A protein surface that mixes charged and oily side chains poses a double problem: a partner must cover the nonpolar patches while compensating every polar group it takes away from water. Here the surface belongs to the delta subunit of malonate decarboxylase from Acidocella, and the partner is a nanobody. All structures and outcomes are computational predictions, untested by experiment.

Target sequence: MEQFQIRIEPARPAPGGRRLASLGVNASGNLELLVERSLPPGEAVFDIATAATGFRDLWEAVISDLCARLPVGGLHFSINDGGARPDVVGLRLMQGAALMEQPA

Starting nanobody: QVQLVESGGGLVQAGGSLRLSCAASERIDSINAMGWFRQAPGKEREFVAAIVRFGDKTDYADSVKGRFTISRDNNKNTISLQMNSLKPEDTAVYYCAADSGWAVDILSDDYDHWGQGTQVTVSS

Computed backbone of the complex, before any changes:
């Protein structure tokens, strides 16, 4: 198990008003995600706990690519990863951000 | 197959307190989100409070924030709603809900499992 934080600044402010969303399960080969609207609108934070060690650079790449395409400013992502592949990680993060775009 | 049973409803005077309980037939540490909704006669069912499994994060309707507290007890396999400073407008049938699905909007009434409801009546 490895834990680390990735901060993205600047980030485009996430639209919508939802305060909290959750998806996924913490199980082998899966990813569990909690998203909170709790940060200043110009930054996003990703707290990662992962079963796969040594992949911080890959997480940074996936997250940087996501944030270049998607407005996530203001959002705090908490992640429990059981070894999901990078394309699954990207999909789950997009799904979480989409849930937060709904009105409050 | 999740079954939910509410308890703790009743008649109480304004300003009083009640504690609702919801027992689940499956382990609640495998249930993504649980919450409380309420429905007064002639009104639509409305969100009251929710707790998500990841991090035990909670959210509340603005009308109850500061007065109601949702909590969970994994050992007893229950969630509870502590209701303080009750007002006549809190009078409703209170429903426990659970979402065992993969994703949840905790404010929506799209939960996939519901209890039978318990009556709360607040007299002036």
């Amino acid at each position: 198990m490895e834990q680390f934080q990735i901060r993205i600044e600047p980030a485009r402010p996430a639209p919508g008003g939802r305060r909290l969303a959750s998806l996924g399960v913490n199980a082998s080969g899966n990813l569990e995600l909690l998203v909170e609207r709790s940060l200043p609108p110009g930054e996003a934070v990703f707290d990662i706990a992962t079963a796969a060690t040594g992949f911080r650079d890959l997480w940074e790449a996936v997250i940087s690519d996501l944030c270049a395409r998607l407005p996530v400013g203001g959002l705090h992502f908490s992640i429990n990863d059981g070894g999901a592949r990078p394309d699954v990680v990207g999909l789950r993060l997009m799904q979480g951000a989409a849930l937060m775009e709904q009105p409050a | 197959q999740v079954q939910l049973v509410e308890s703790g409803g009743g008649l109480v005077q304004a300003g009083g307190s009640l504690r609702l309980s919801c027992a689940a037939s499956e382990r609640i540490d495998s249930i993504n989100a649980m919450g409380w909704f309420r429905q007064a006669p002639g009104k639509e069912r409305e969100f009251v409070a929710a707790i998500v499994r990841f991090g035990d994060k909670t959210d509340y309707a603005d009308s109850v924030k500061g007065r109601f507290t949702i909590s969970r007890d994994n050992n007893k396999n229950t969630i509870s709603l502590q209701m303080n400073s009750l007002k006549p407008e809190d009078t409703a049938v209170y429903y426990c809900a659970a979402d065992s699905g993969w994703a949840v909007d905790i404010l929506s009434d799209d939960y996939d499992h519901w209890g039978q409801g318990t009556q709360v009546t607040v007299s002036s």

Numbering runs sequentially along each chain, without an antibody scheme. Each candidate carries swaps in the reference, the best design so far. The first reference has no reliably modelled binding pose.

## Candidate 1: positions 32 and 54

The p.Asn32Glu/p.Phe54Tyr variant's predicted grip on the target is looser than before. The swaps add a charge to CDR1 and a hydroxyl to CDR2, but neither design docks convincingly, so contacts cannot explain the loss.

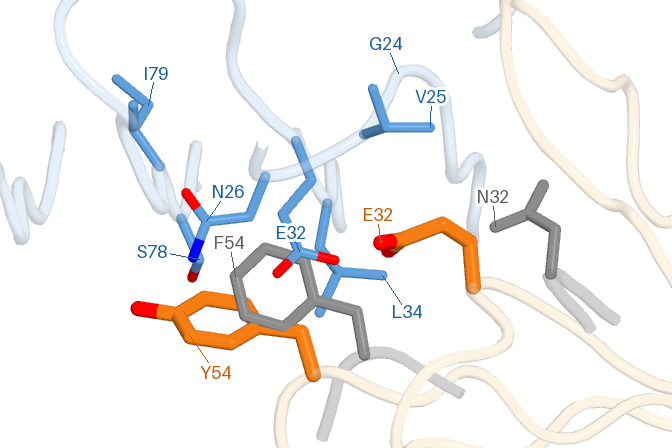
The p.Asn32Glu/p.Phe54Tyr swaps near target Gly24, Glu32 and Leu34, with old side chains gray, new ones orange and target residues blue. The close-ups each come from a single predicted structure, whose polar contacts are dashed; a bond that most other predictions lack is treated as absent in the text.

## Candidate 2: positions 53 and 59

With p.Arg53Gly/p.Asp59Arg, the binder is a weaker predicted hit than the reference. CDR2 loses one arginine and gains another in place of an acid. The pose remains uncertain, leaving the cause open.

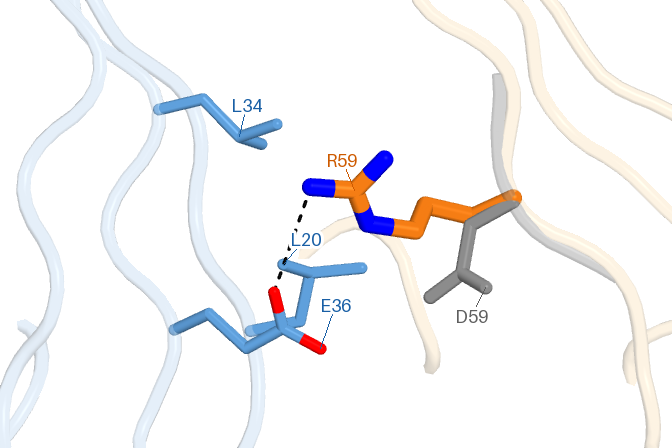
The p.Asp59Arg swap near target Leu20, Leu34 and Glu36, with the old binder laid onto the new pose.

## Candidate 3: position 102

The swap p.Trp102Thr lowers predicted affinity. A small polar side chain replaces a large ring in CDR3, again with no dependable pose to interpret.

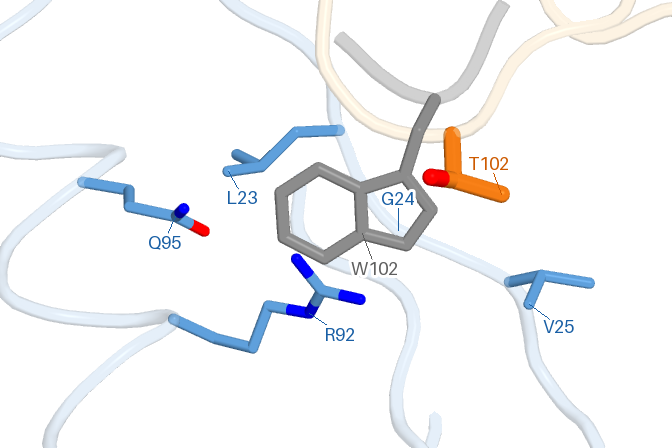
The p.Trp102Thr swap near target Gly24, Val25 and Arg92.

## Candidate 4: positions 32 and 103

The p.Asn32Gln/p.Ala103Val variant's modelled grip is tighter, and it becomes the reference. A credible pose now appears. In CDR1, Gln32 hydrogen-bonds to the backbone of target Gly24, while Val103 in CDR3 rests against target Leu23 and Leu99. A longer amide and a larger nonpolar group plausibly improve the fit, though their contributions cannot be separated.

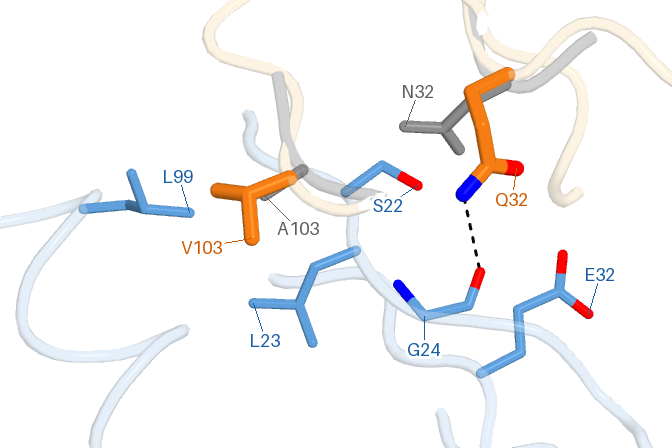
The p.Asn32Gln/p.Ala103Val swaps near target Leu23, Gly24 and Leu99.

## Candidate 5: positions 52 and 53

Carrying p.Val52Phe/p.Arg53Phe, the binder is a far weaker predicted hit. In the reference CDR2, Val52 lies against target Ser22 and Arg53 forms a salt bridge with target Glu32. With two phenylalanines the pose becomes unreliable, perhaps through crowding, the lost charge pair, or both.

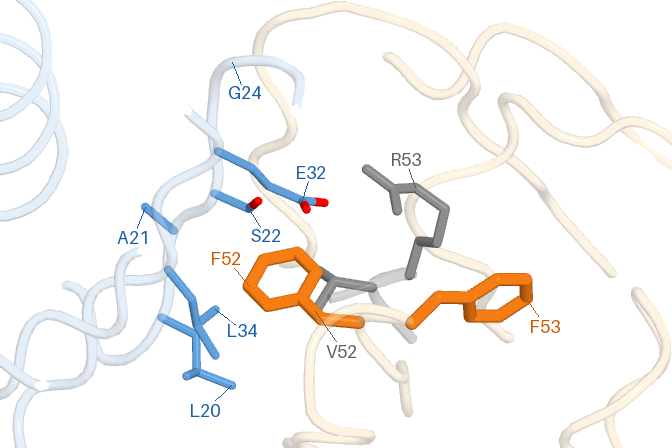
The p.Val52Phe/p.Arg53Phe swaps near target Ser22 and Glu32.

## Candidate 6: position 57

The swap p.Lys57Met sharply lowers computed affinity. Lys57 of CDR2 lies across target Leu20, Leu34 and Glu36 and pairs its charge with that glutamate. Methionine offers similar length without charge, and no trustworthy pose survives, suggesting that the salt bridge matters.

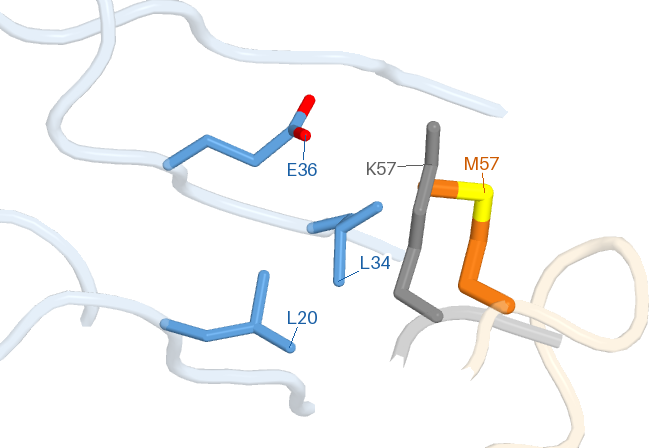
The p.Lys57Met swap near target Leu20, Leu34 and Glu36.

## Candidate 7: position 107

The p.Leu107Tyr variant's predicted grip is far tighter, and it becomes the reference. Leucine at this CDR3 position merely leans on target Arg18. Tyrosine keeps that contact and adds hydrogen bonds to the backbone of target Arg19 and Leu20, presumably through its hydroxyl. Binder Asp59 also comes to touch Arg19, and binder Asp62 forms a salt bridge with it.

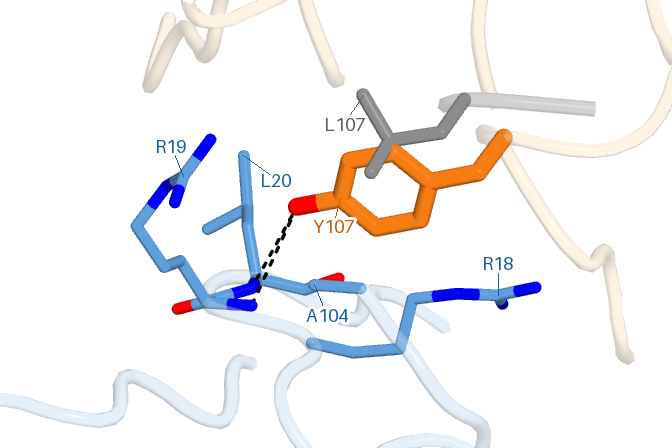
The p.Leu107Tyr swap near target Arg18, Arg19 and Leu20.

## Candidate 8: positions 52 and 54

With p.Val52Tyr/p.Phe54Leu, the binder is a much weaker hit in the model. Val52 had nestled against target Leu20 and Ser22, while Phe54 covered target strand residues Glu32 to Leu34 and Ser78 to Asn80. The pose is no longer dependable. Tyrosine may be too large, or leucine too small.

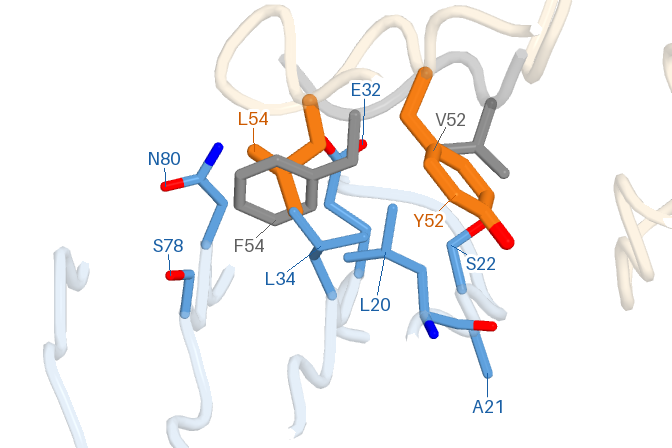
The p.Val52Tyr/p.Phe54Leu swaps near target Leu20, Ser22, Leu34 and Asn80.

## Candidate 9: position 107

The swap p.Tyr107Glu greatly lowers predicted affinity. Glutamate still touches target Arg18 and forms salt bridges with it and Arg19, but the backbone hydrogen bonds vanish. Elsewhere, binder Asp59 stops packing against Arg19, and binder Trp102 gains contact with target Gly24 and Asn30. Charge pairs on an exposed loop appear to be a poor substitute for tyrosine's bonds.

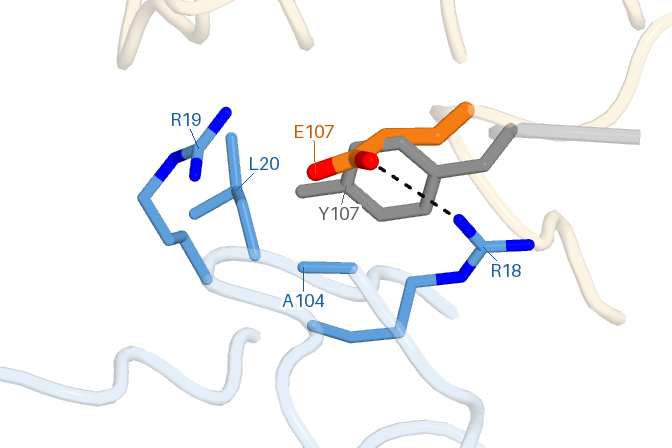
The p.Tyr107Glu swap near target Arg18, Arg19 and Leu20.

## Candidate 10: position 102

The p.Trp102Glu variant's computed grip is tighter, making it the reference. Like tryptophan, glutamate touches target Val25 and shares a backbone-to-backbone hydrogen bond with target Gly24. It adds a salt bridge to Arg92 on a target helix, although a new contact need not be the cause of a gain.

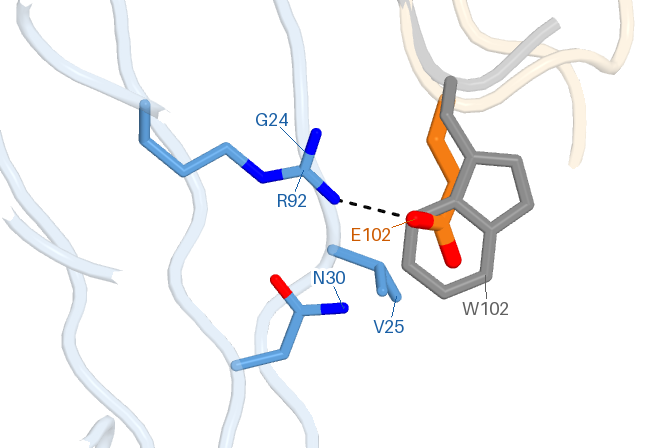
The p.Trp102Glu swap near target Gly24, Val25 and Arg92.

## Candidate 11: position 107

Bearing p.Tyr107Ile, the binder is a far weaker predicted hit. Isoleucine preserves the contact with target Arg18, but its hydrocarbon side chain cannot bond to the backbone of Arg19 and Leu20, which probably accounts for the loss.

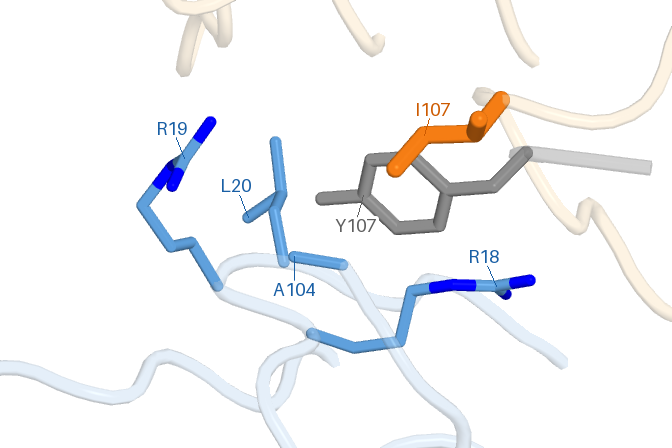
The p.Tyr107Ile swap near target Arg18, Arg19 and Leu20.

## Candidate 12: position 102

The swap p.Glu102Val leaves predicted affinity about unchanged, and glutamate stays. Valine gives up the salt bridge to target Arg92, retains the backbone bond to Gly24, and fits against both Gly24 and Val25. The charge therefore seems dispensable. Shedding tryptophan's bulk may be what helps, though threonine did not help the starting design, so the explanation is incomplete.

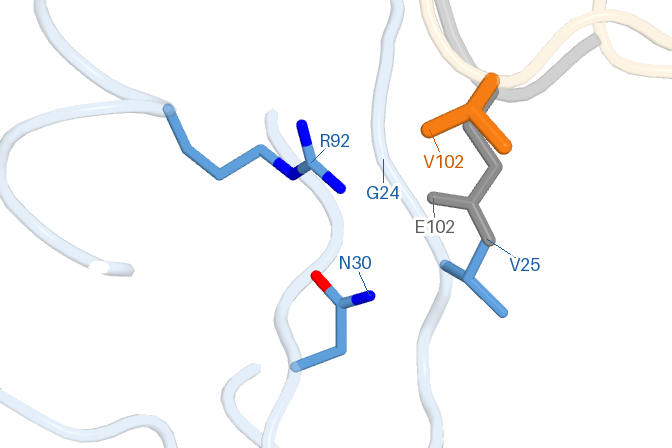
The p.Glu102Val swap near target Gly24, Val25 and Arg92.

## Candidate 13: positions 52 and 57

The p.Val52Met/p.Lys57Trp variant's modelled grip is far looser. Both side chains grow where the originals met target Leu20, the charge that paired with target Glu36 disappears, and the pose becomes uncertain. Losing lysine could suffice, as candidate 6 suggests, so methionine's share is unknown.

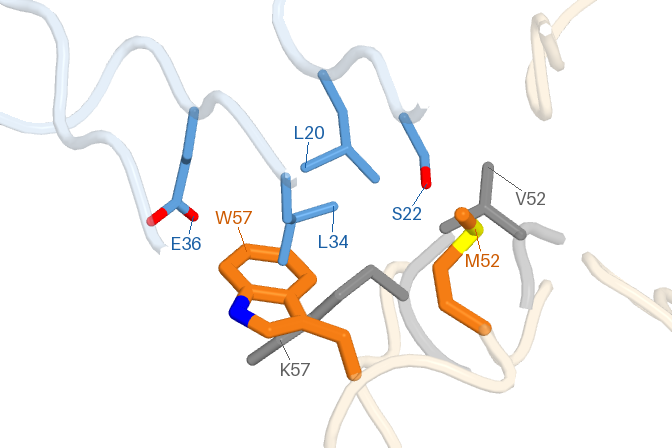
The p.Val52Met/p.Lys57Trp swaps near target Leu20, Ser22 and Glu36.

## Candidate 14: positions 52 and 107

With p.Val52Tyr/p.Tyr107Phe, the binder is a much weaker predicted hit, without a reliable pose. A ring replaces the compact valine beside target Leu20 and Ser22, while position 107 loses the hydroxyl that could bond to the target backbone. The pairing prevents a clean test of that hydroxyl.

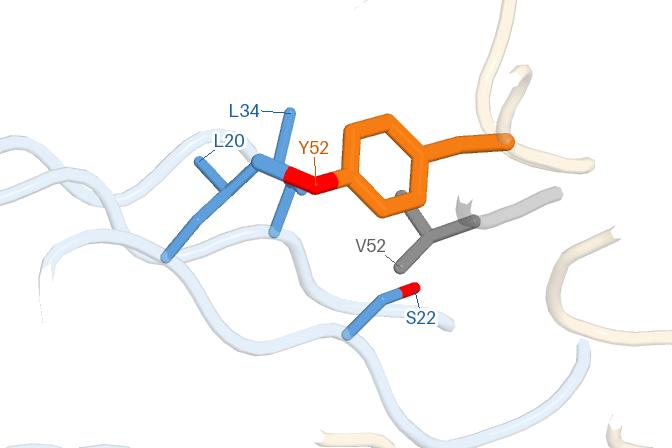
The p.Val52Tyr swap near target Leu20, Ser22 and Leu34.

## Candidate 15: position 105

The swap p.Asp105Lys keeps computed affinity roughly level, and aspartate stays. In CDR3, Asp105 forms a salt bridge with target Arg18 and touches target Leu99, whereas lysine only grazes Arg18. Binder Val104 gains packing and a backbone bond with target Ser22, and binder Glu102 settles against Gly24. Meanwhile binder Gln32 and Val52 lose Ser22, and Gln32 also loses Leu23. These shifts may offset one another.

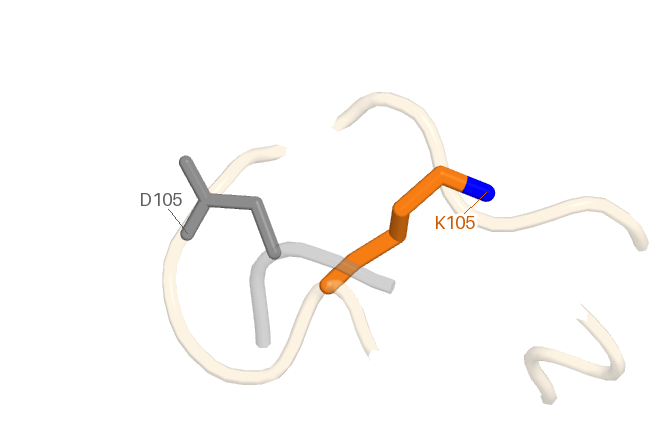
The p.Asp105Lys swap, with the old binder laid onto the new pose and no target residue close enough to draw.

## Candidate 16: position 107

The p.Tyr107Leu variant's predicted grip is far looser. Restoring leucine leaves only the contact with target Arg18. As with glutamate and isoleucine, the decline accompanies the loss of bonds to the Arg19 and Leu20 backbone.

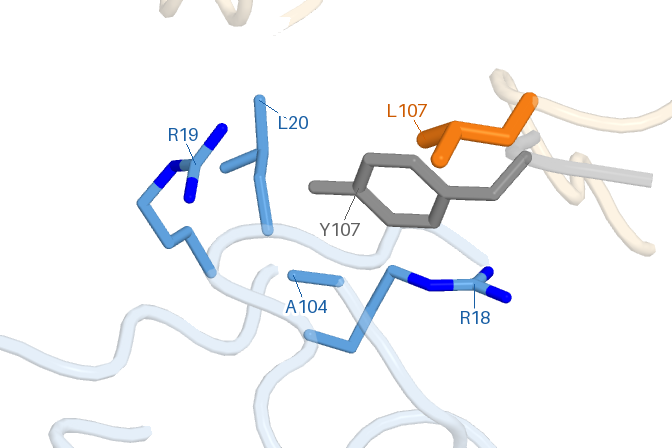
The p.Tyr107Leu swap near target Arg18, Arg19 and Leu20.

## What the target asks of a binder

The best design is candidate 10, carrying p.Asn32Gln/p.Trp102Glu/p.Ala103Val/p.Leu107Tyr. It has a confidently modelled interface and is predicted to bind far better than the start.

Final nanobody: QVQLVESGGGLVQAGGSLRLSCAASERIDSIQAMGWFRQAPGKEREFVAAIVRFGDKTDYADSVKGRFTISRDNNKNTISLQMNSLKPEDTAVYYCAADSGEVVDIYSDDYDHWGQGTQVTVSS

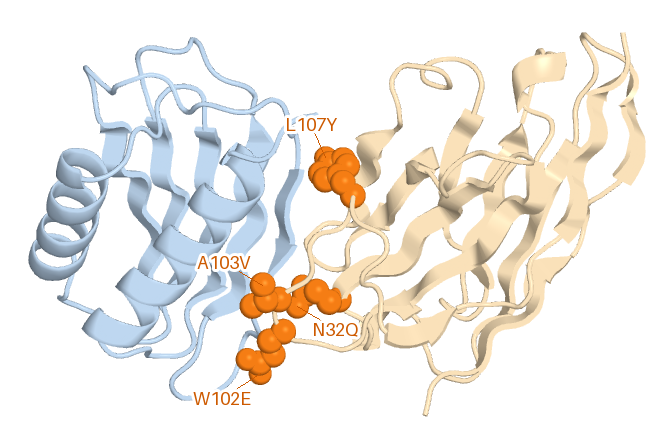
The final complex, with the target pale blue, the binder pale orange and side chains that differ from the start as orange spheres.

The predictions favor hydrogen bonds to the target's backbone. The clearest case is binder Tyr107, which reaches target Arg19 and Leu20. Binder Gln32, Arg53 and the main chain of residue 102 converge on target Gly24, with nonpolar Val103 against neighboring Leu23.

Across the target's strands, the models favor keeping compact Val52, aromatic Phe54 and the positive Arg53 and Lys57, which pair with target Glu32 and Glu36. Of these, only Lys57 is tested alone. Binder Asp59 and Asp62 complement target Arg19, although framework Lys65 places a like charge nearby. Position 102 accepts glutamate or valine, and position 105 tolerates charge reversal.

The changes to avoid are aliphatic or acidic replacements for Tyr107, loss of the charge at 57 and, less certainly, added bulk at 52. A salt bridge alone is a poor guide to predicted affinity here, since some appear important and others dispensable.